# Side-chain changes in a nanobody designed against a VOC domain

The target is a VOC domain-containing protein from Bacillales, and the sequence used may represent one domain of it. The site spans β-strands and their adjoining loops, where nonpolar side chains lie among polar ones.

Target sequence: MISKIGQIMVYVNDQDQAVKFWTEMVGFQVIAEENNGEMRWIEIAPTKEAETSIILHDKELVAKMSPGLHLGTPSLMFFTENFEALHSHLTSHNITVGEVVTMPSGRVFNFADYEENYFAVMEK

Starting nanobody (VHH): QVQLVESGGGLVQAGGSLRLSCAASGFTLSNPSMYWYRQAPGKEREWVAAIYSIGDSTEYADSVKGRFTISRDNAKNTVYLQMNSLKPEDTAVYYCYVLGSKQYWGQGTQVTVSA

Predicted complex (target, then binder):
Amino acid sequence: MISKIGQIMVYVNDQDQAVKFWTEMVGFQVIAEENNGEMRWIEIAPTKEAETSIILHDKELVAKMSPGLHLGTPSLMFFTENFEALHSHLTSHNITVGEVVTMPSGRVFNFADYEENYFAVMEK
Amino acid sequence: QVQLVESGGGLVQAGGSLRLSCAASGFTLSNPSMYWYRQAPGKEREWVAAIYSIGDSTEYADSVKGRFTISRDNAKNTVYLQMNSLKPEDTAVYYCYVLGSKQYWGQGTQVTVSA
């Protein structure tokens, strides 16, 4: 039986710019970085203790090595206890941020990374 | 590309009924959670009803419970809002909405309830 979702693959055109976005704009940490000379893996997560991490992969290289693999951005809903602070930080740095919408489960907005991949955030 | 198109609005007398439709197209995911919102003139947009992807469970704002019913035809990717016992306070533009990583809004359909 599966016990947890361990890692989610996010494929990007520029791994260095993606790391910059996730750390500086979203507040994630780099947990690990591996390079075997052909591929580079960058593991990011909100904290070192997070049970699930995101692996940033180079999209072009993965396309060549695994033809036919779906490389689109998964639909991710992040939770935050710092909704206003995150929204203000992204807005003040001219990050693309969508409308704040009040839902039964809490407030949400979406944002885009530097490559126009979209993610959603819910207040918890 | 994703589109949400509302229809079924119009003018109705208090106590009457209307059925709104929201047709979704361009989604590859079938049966997303779908929401109805409304916005009266000079007011903020407010949530009205939800139908969730899992189990087609439903939820309603207190102001419409017992009068409105949300339902879905998954084969047509269409969500309905059956509005009964309409009141002048229900006068608004009604929007359907889908939340994924992106936010998708319909263009809205006008509902006017006369006394």

Residues are numbered sequentially along each chain, without an antibody numbering scheme. All structures, and all reported gains and losses in binding, are computational estimates rather than measurements. Each design is built from, and compared with, the best one so far, called the parent.

Initially, the binder's CDR3 lies across target Val101, Met103, Val108, Asn110 and Tyr118. From the binder framework, Tyr37 and Trp105 contact target Val101, Trp47 meets target Pro104, and Arg45 forms a salt bridge with target Glu99.

## CDR3 and the target's strands

For Y97W/L99F, the model indicates improved binding. Binder Tyr97 touches target Val101, whereas tryptophan also reaches Met103. Binder Leu99 rests on target Met103 and Val108, and phenylalanine adds Phe109 and Ala120. The larger aromatic rings plausibly cover more nonpolar surface, although their contributions cannot be separated. Binder Gln103 stops packing against target Asn110. This design becomes the parent.

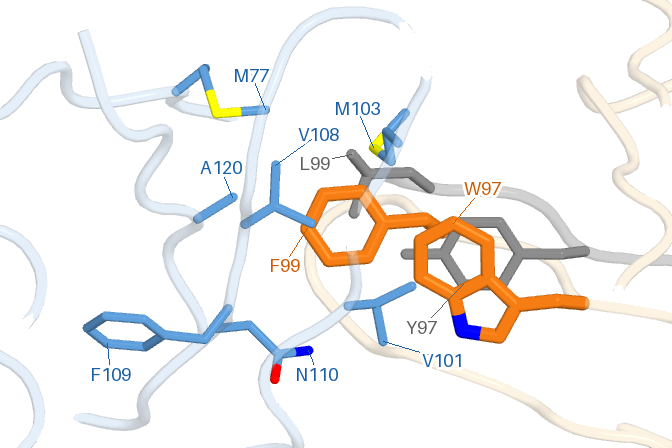
Y97W/L99F near target Val101, Met103, Val108, Phe109 and Ala120, with old side chains gray, new ones orange and target residues blue. Throughout, dashed lines are the polar contacts of just the one model drawn; some don't hold up in repeat predictions, and the text doesn't count them.

The F99L/Q103Y variant shows sharply reduced predicted binding. It gives up the phenyl ring at binder position 99 and replaces binder Gln103, which hydrogen-bonds to the backbone of target Glu99. No reliable bound arrangement emerges, so the new contacts are unknown, and the parent stays.

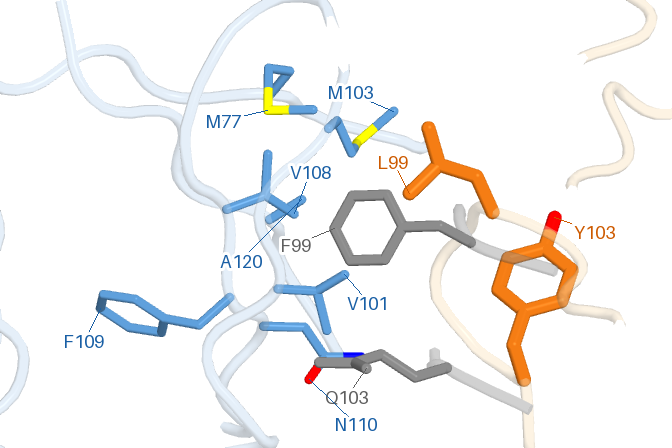
F99L/Q103Y laid onto the parent's pose, near target Val101, Met103, Val108 and Asn110.

Once F99Y/K102E is introduced, the nanobody is predicted to become a much weaker binder. Tyrosine adds a hydroxyl to a ring in largely nonpolar surroundings, while glutamate reverses the charge of the binder lysine lying against target Tyr118. Either could be costly, but the complex is too uncertain to tell.

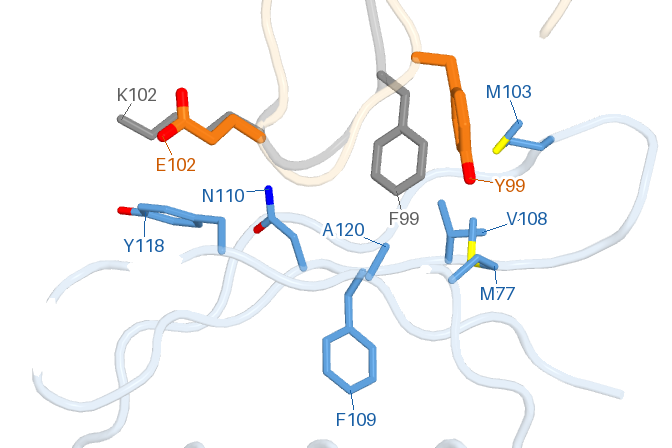
F99Y/K102E with target Met103, Val108, Tyr118 and Ala120.

## CDR2 and the edge near target Tyr118

Predicted binding by E59D/S101L trails far behind the parent's. In the parent, CDR2 Glu59 contacts target Pro104, and CDR3 Ser101 sits against target Tyr118 while its backbone hydrogen-bonds to target Asn110. Aspartate shortens the first side chain and leucine enlarges the second, and the model cannot place the variant with confidence.

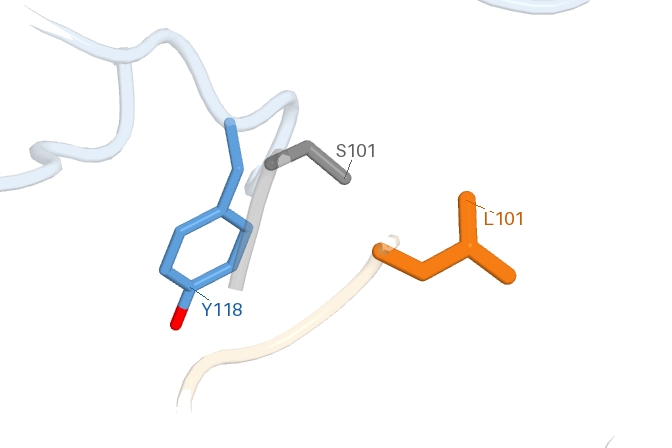
S101L laid onto the parent's pose, beside target Tyr118.

With F99I/S101T in place, computed binding falls steeply. Both new binder residues branch at the β-carbon, which may fit poorly where a flat ring and a small serine meet the target. No dependable pose is available to check this.

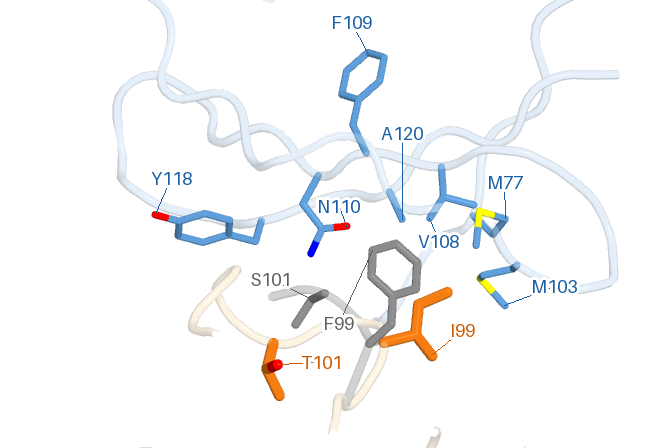
F99I/S101T with target Met103, Val108, Asn110 and Tyr118.

W97Y/K102G is likely a far poorer binder than the parent. It removes the binder indole spanning target Val101 and Met103, along with the lysine side chain against target Tyr118. Glycine may also loosen CDR3, though the binding geometry is unresolved.

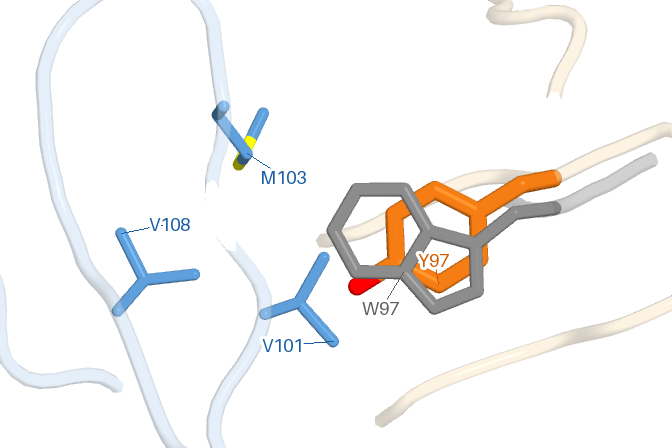
W97Y beside target Val101, Met103 and Val108.

The model's estimate for E59V/K102V is severely impaired binding. Short, branched valines replace the long, charged binder residues that reach target Pro104 and Tyr118. Their new contacts are undetermined, but added hydrophobicity does not appear to be enough here.

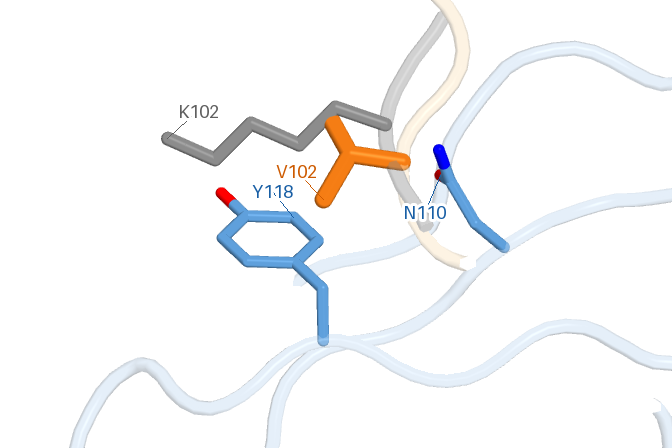
K102V beside target Asn110 and Tyr118.

The Y52K/S101L variant shows greatly reduced binding in the model, with no settled pose. CDR2 Tyr52 only grazes target Pro104, so lysine displaces little direct contact. Suspicion falls on the bulkier leucine at binder position 101, shared with E59D/S101L, although it is never tested alone.

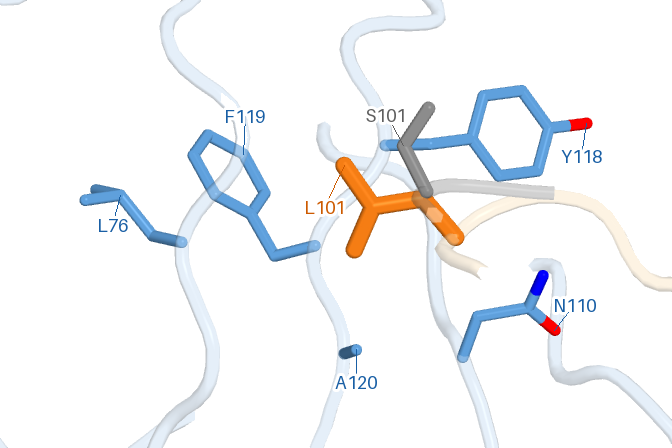
S101L laid onto the parent's pose, near target Asn110, Tyr118 and Phe119.

## CDR1 and CDR3 around target Met103 and Asn110

Once Y35N/Q103N is introduced, the binder is expected to be much weaker. CDR1 loses the ring that rests on target Met103, and the shorter amide at binder position 103 may not reach the backbone of target Glu99. The modelled complex is too doubtful to confirm either explanation.

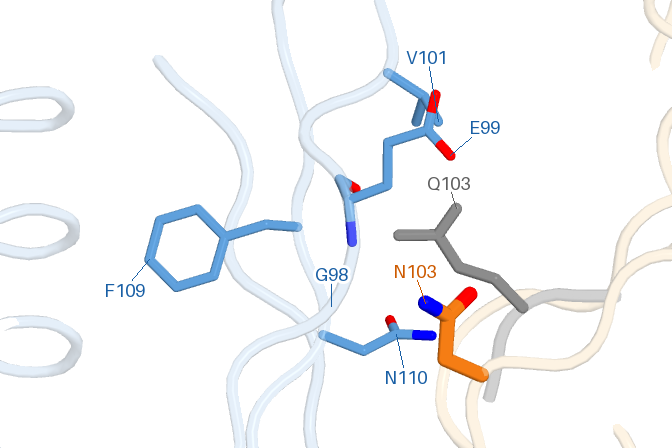
Q103N near target Gly98, Glu99 and Asn110.

Computed binding by F99Y/S101R falls well short of the parent's. The hydroxyl at binder position 99 now accompanies a long, charged arginine in place of the serine beside target Tyr118. Burying polar groups and crowding this edge are both possible costs, but the variant has no trustworthy placement.

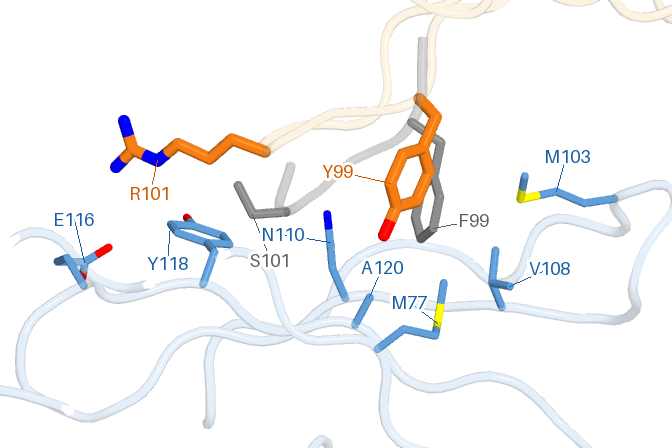
F99Y/S101R with target Met103, Asn110, Glu116 and Tyr118.

With F99Y/S101L in place, predicted binding drops markedly and the pose is again uncertain. Uncharged leucine at binder position 101 does not rescue the combination, so arginine's charge is unlikely to be the whole explanation for the preceding result.

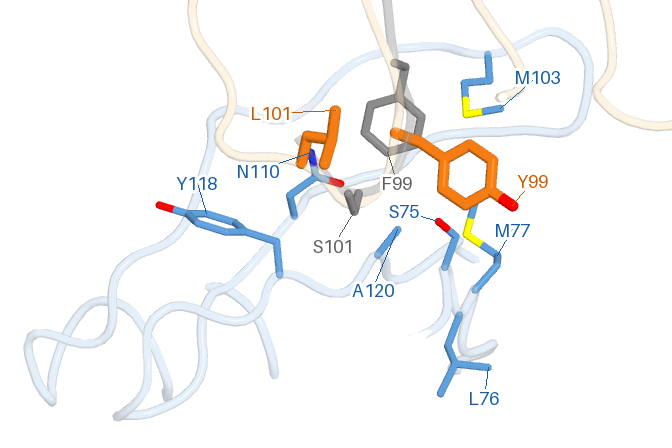
F99Y/S101L near target Met77, Met103, Asn110 and Tyr118.

Y35D/F99A probably binds far less well than the parent. Both binder rings on target Met103 are removed, leaving a carboxylate and a methyl group to face a nonpolar patch. No convincing complex results, and the parent remains Y97W/L99F.

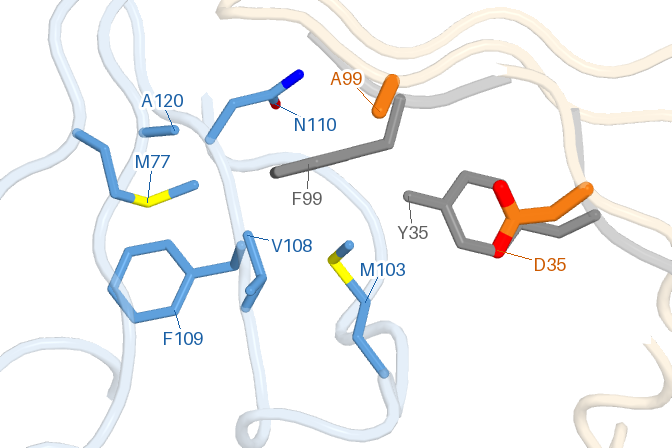
Y35D/F99A with target Met103, Val108, Phe109 and Ala120.

## The CDR3 tip and the neighbouring loops

For G100R/K102W, the model reports improved binding. Binder Gly100 scarcely meets target Ala120, whereas Arg100 hydrogen-bonds through its backbone to target Asn110. Binder Lys102 contacts only target Tyr118, but tryptophan extends over Val97, Gly98, Asn110 and Phe111 as well. The broad indole seems suited to this mixed surface, though the gain belongs to the pair. Binder Trp97, Phe99 and Gln103 also gain packing on target Val108, Met77 and Glu99, respectively. Both changes are carried forward.

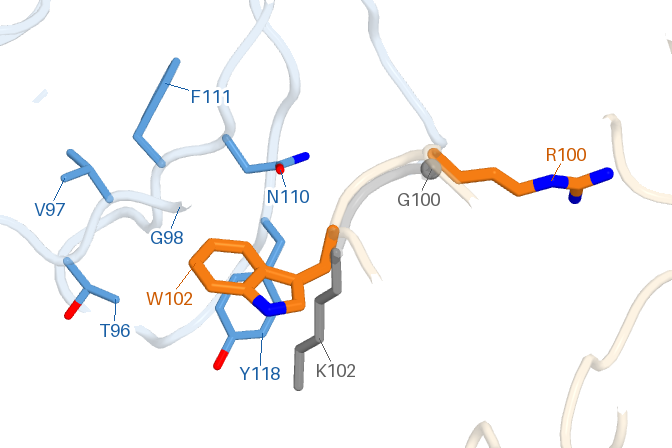
G100R/K102W with target Val97, Gly98, Asn110, Phe111 and Tyr118.

The F99Y/W102H variant shows much lower predicted binding. Binder Tyr99 keeps most of the phenylalanine's contacts and gains a hydrogen bond to the backbone of target Phe109, but His102 retains only target Tyr118. The backbone bond from binder Arg100 to target Asn110 also disappears. The new hydrogen bond apparently cannot offset these losses.

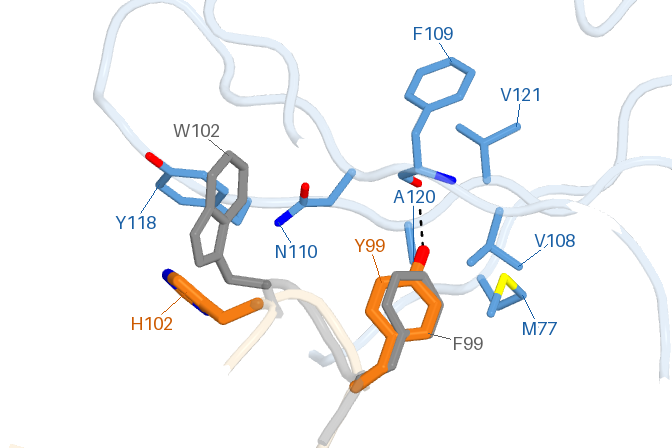
F99Y/W102H with target Met77, Phe109, Asn110 and Tyr118.

Once Y52P/S101T is introduced, the nanobody becomes a weaker binder in the model. Proline abandons binder Tyr52's marginal contact with target Pro104. Binder Thr101 only brushes target Asn110 and Tyr118, losing the serine's backbone hydrogen bonds to target Asn110 and Phe119. Its extra methyl may disturb this close approach, although proline could also reshape CDR2. The parent is kept.

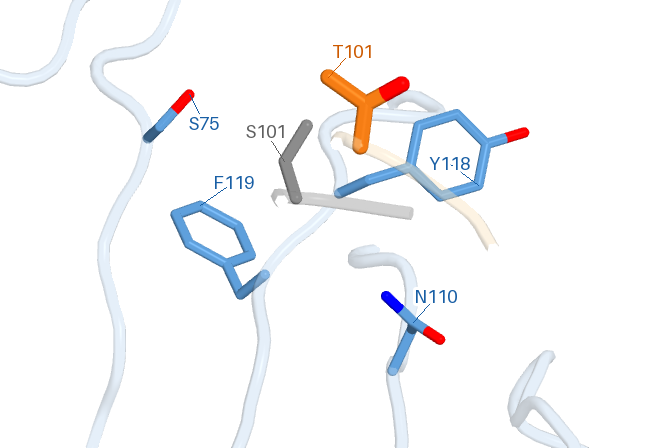
S101T beside target Asn110, Tyr118 and Phe119.

## CDR1 and the centre of the interface

Predicted binding by L29E/Y35H surpasses the parent's. Binder position 29 has no persistent target contact as either leucine or glutamate, and His35 touches target Met103 more lightly than tyrosine does. Binder Trp102 gains target Thr96 while binder Glu59 loses target Pro104, but both shifts also occur in Y52P/S101T. The contacts therefore do not explain the improvement. This design is the new parent.

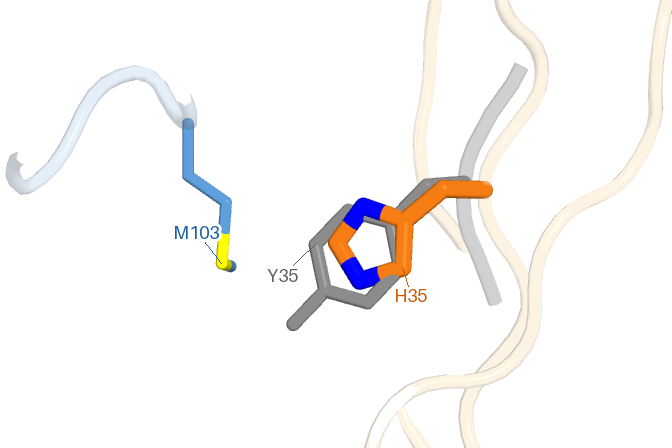
Y35H beside target Met103.

With F99I/S101L in place, modelled binding falls sharply. Binder Ile99 keeps target Asn110 but loses Met77, Val108, Phe109 and Ala120, while binder Leu101 preserves the serine's contacts. Hydrogen bonds from binder Arg100 to target Asn110 and from binder Trp105 to target Glu99 also vanish. This pattern suggests that isoleucine cannot fill the ring's space, without excluding a cost from leucine.

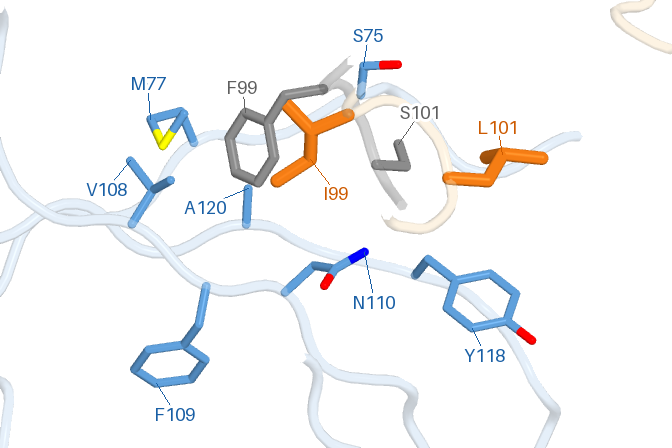
F99I/S101L with target Met77, Val108, Phe109, Tyr118 and Ala120.

R100Y/W102L is likely a much poorer binder than the parent. Binder Arg100 lies against target Ser75 and bonds through its backbone to Asn110, whereas tyrosine merely skims target Ser75 and Ala120. Binder Leu102 keeps only target Tyr118, suggesting that it lacks the indole's reach. A new hydrogen bond from binder Ser101 to the target Tyr118 backbone does not compensate, and the parent stands.

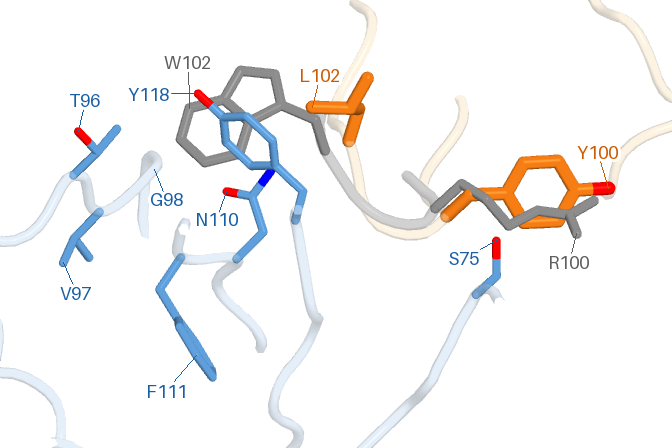
R100Y/W102L with target Ser75, Val97, Asn110, Phe111 and Tyr118.

## The interface as a whole

The best design carries L29E/Y35H/Y97W/L99F/G100R/K102W. It is predicted to bind far better than the starting nanobody, with moderate confidence in the modelled interface.

Final sequence: QVQLVESGGGLVQAGGSLRLSCAASGFTESNPSMHWYRQAPGKEREWVAAIYSIGDSTEYADSVKGRFTISRDNAKNTVYLQMNSLKPEDTAVYYCWVFRSWQYWGQGTQVTVSA

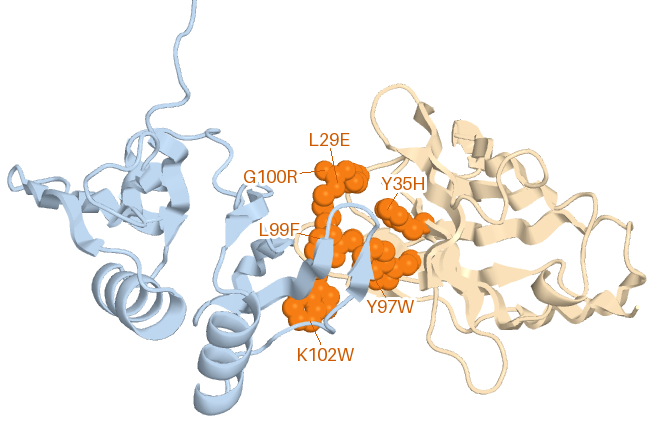
The final complex, with the target pale blue, the binder pale orange and side chains that differ from the start as orange spheres.

The predictions favor a CDR3 that lays broad aromatic side chains across the target's strands: Trp97 on target Val101, Met103 and Val108; Phe99 among target Met77, Val108, Phe109 and Ala120; and Trp102 between the target's Thr96–Gly98 loop, Phe111 and Tyr118. Between these rings, they favor Arg100 and a small Ser101, whose backbones hydrogen-bond to target Asn110. Binder Gln103, Trp105 and Arg45 supply polar partners for target Glu99, while framework Tyr37 and Trp47, never varied, cover target Val101 and Pro104. In CDR1, His35 is favored together with Glu29, for unclear reasons.

The predictions argue against tyrosine or aliphatic residues at binder position 99, anything larger than serine at 101, and smaller replacements for the tryptophans at 97 and 102. Because every change comes paired with another, these preferences remain inferences from combinations.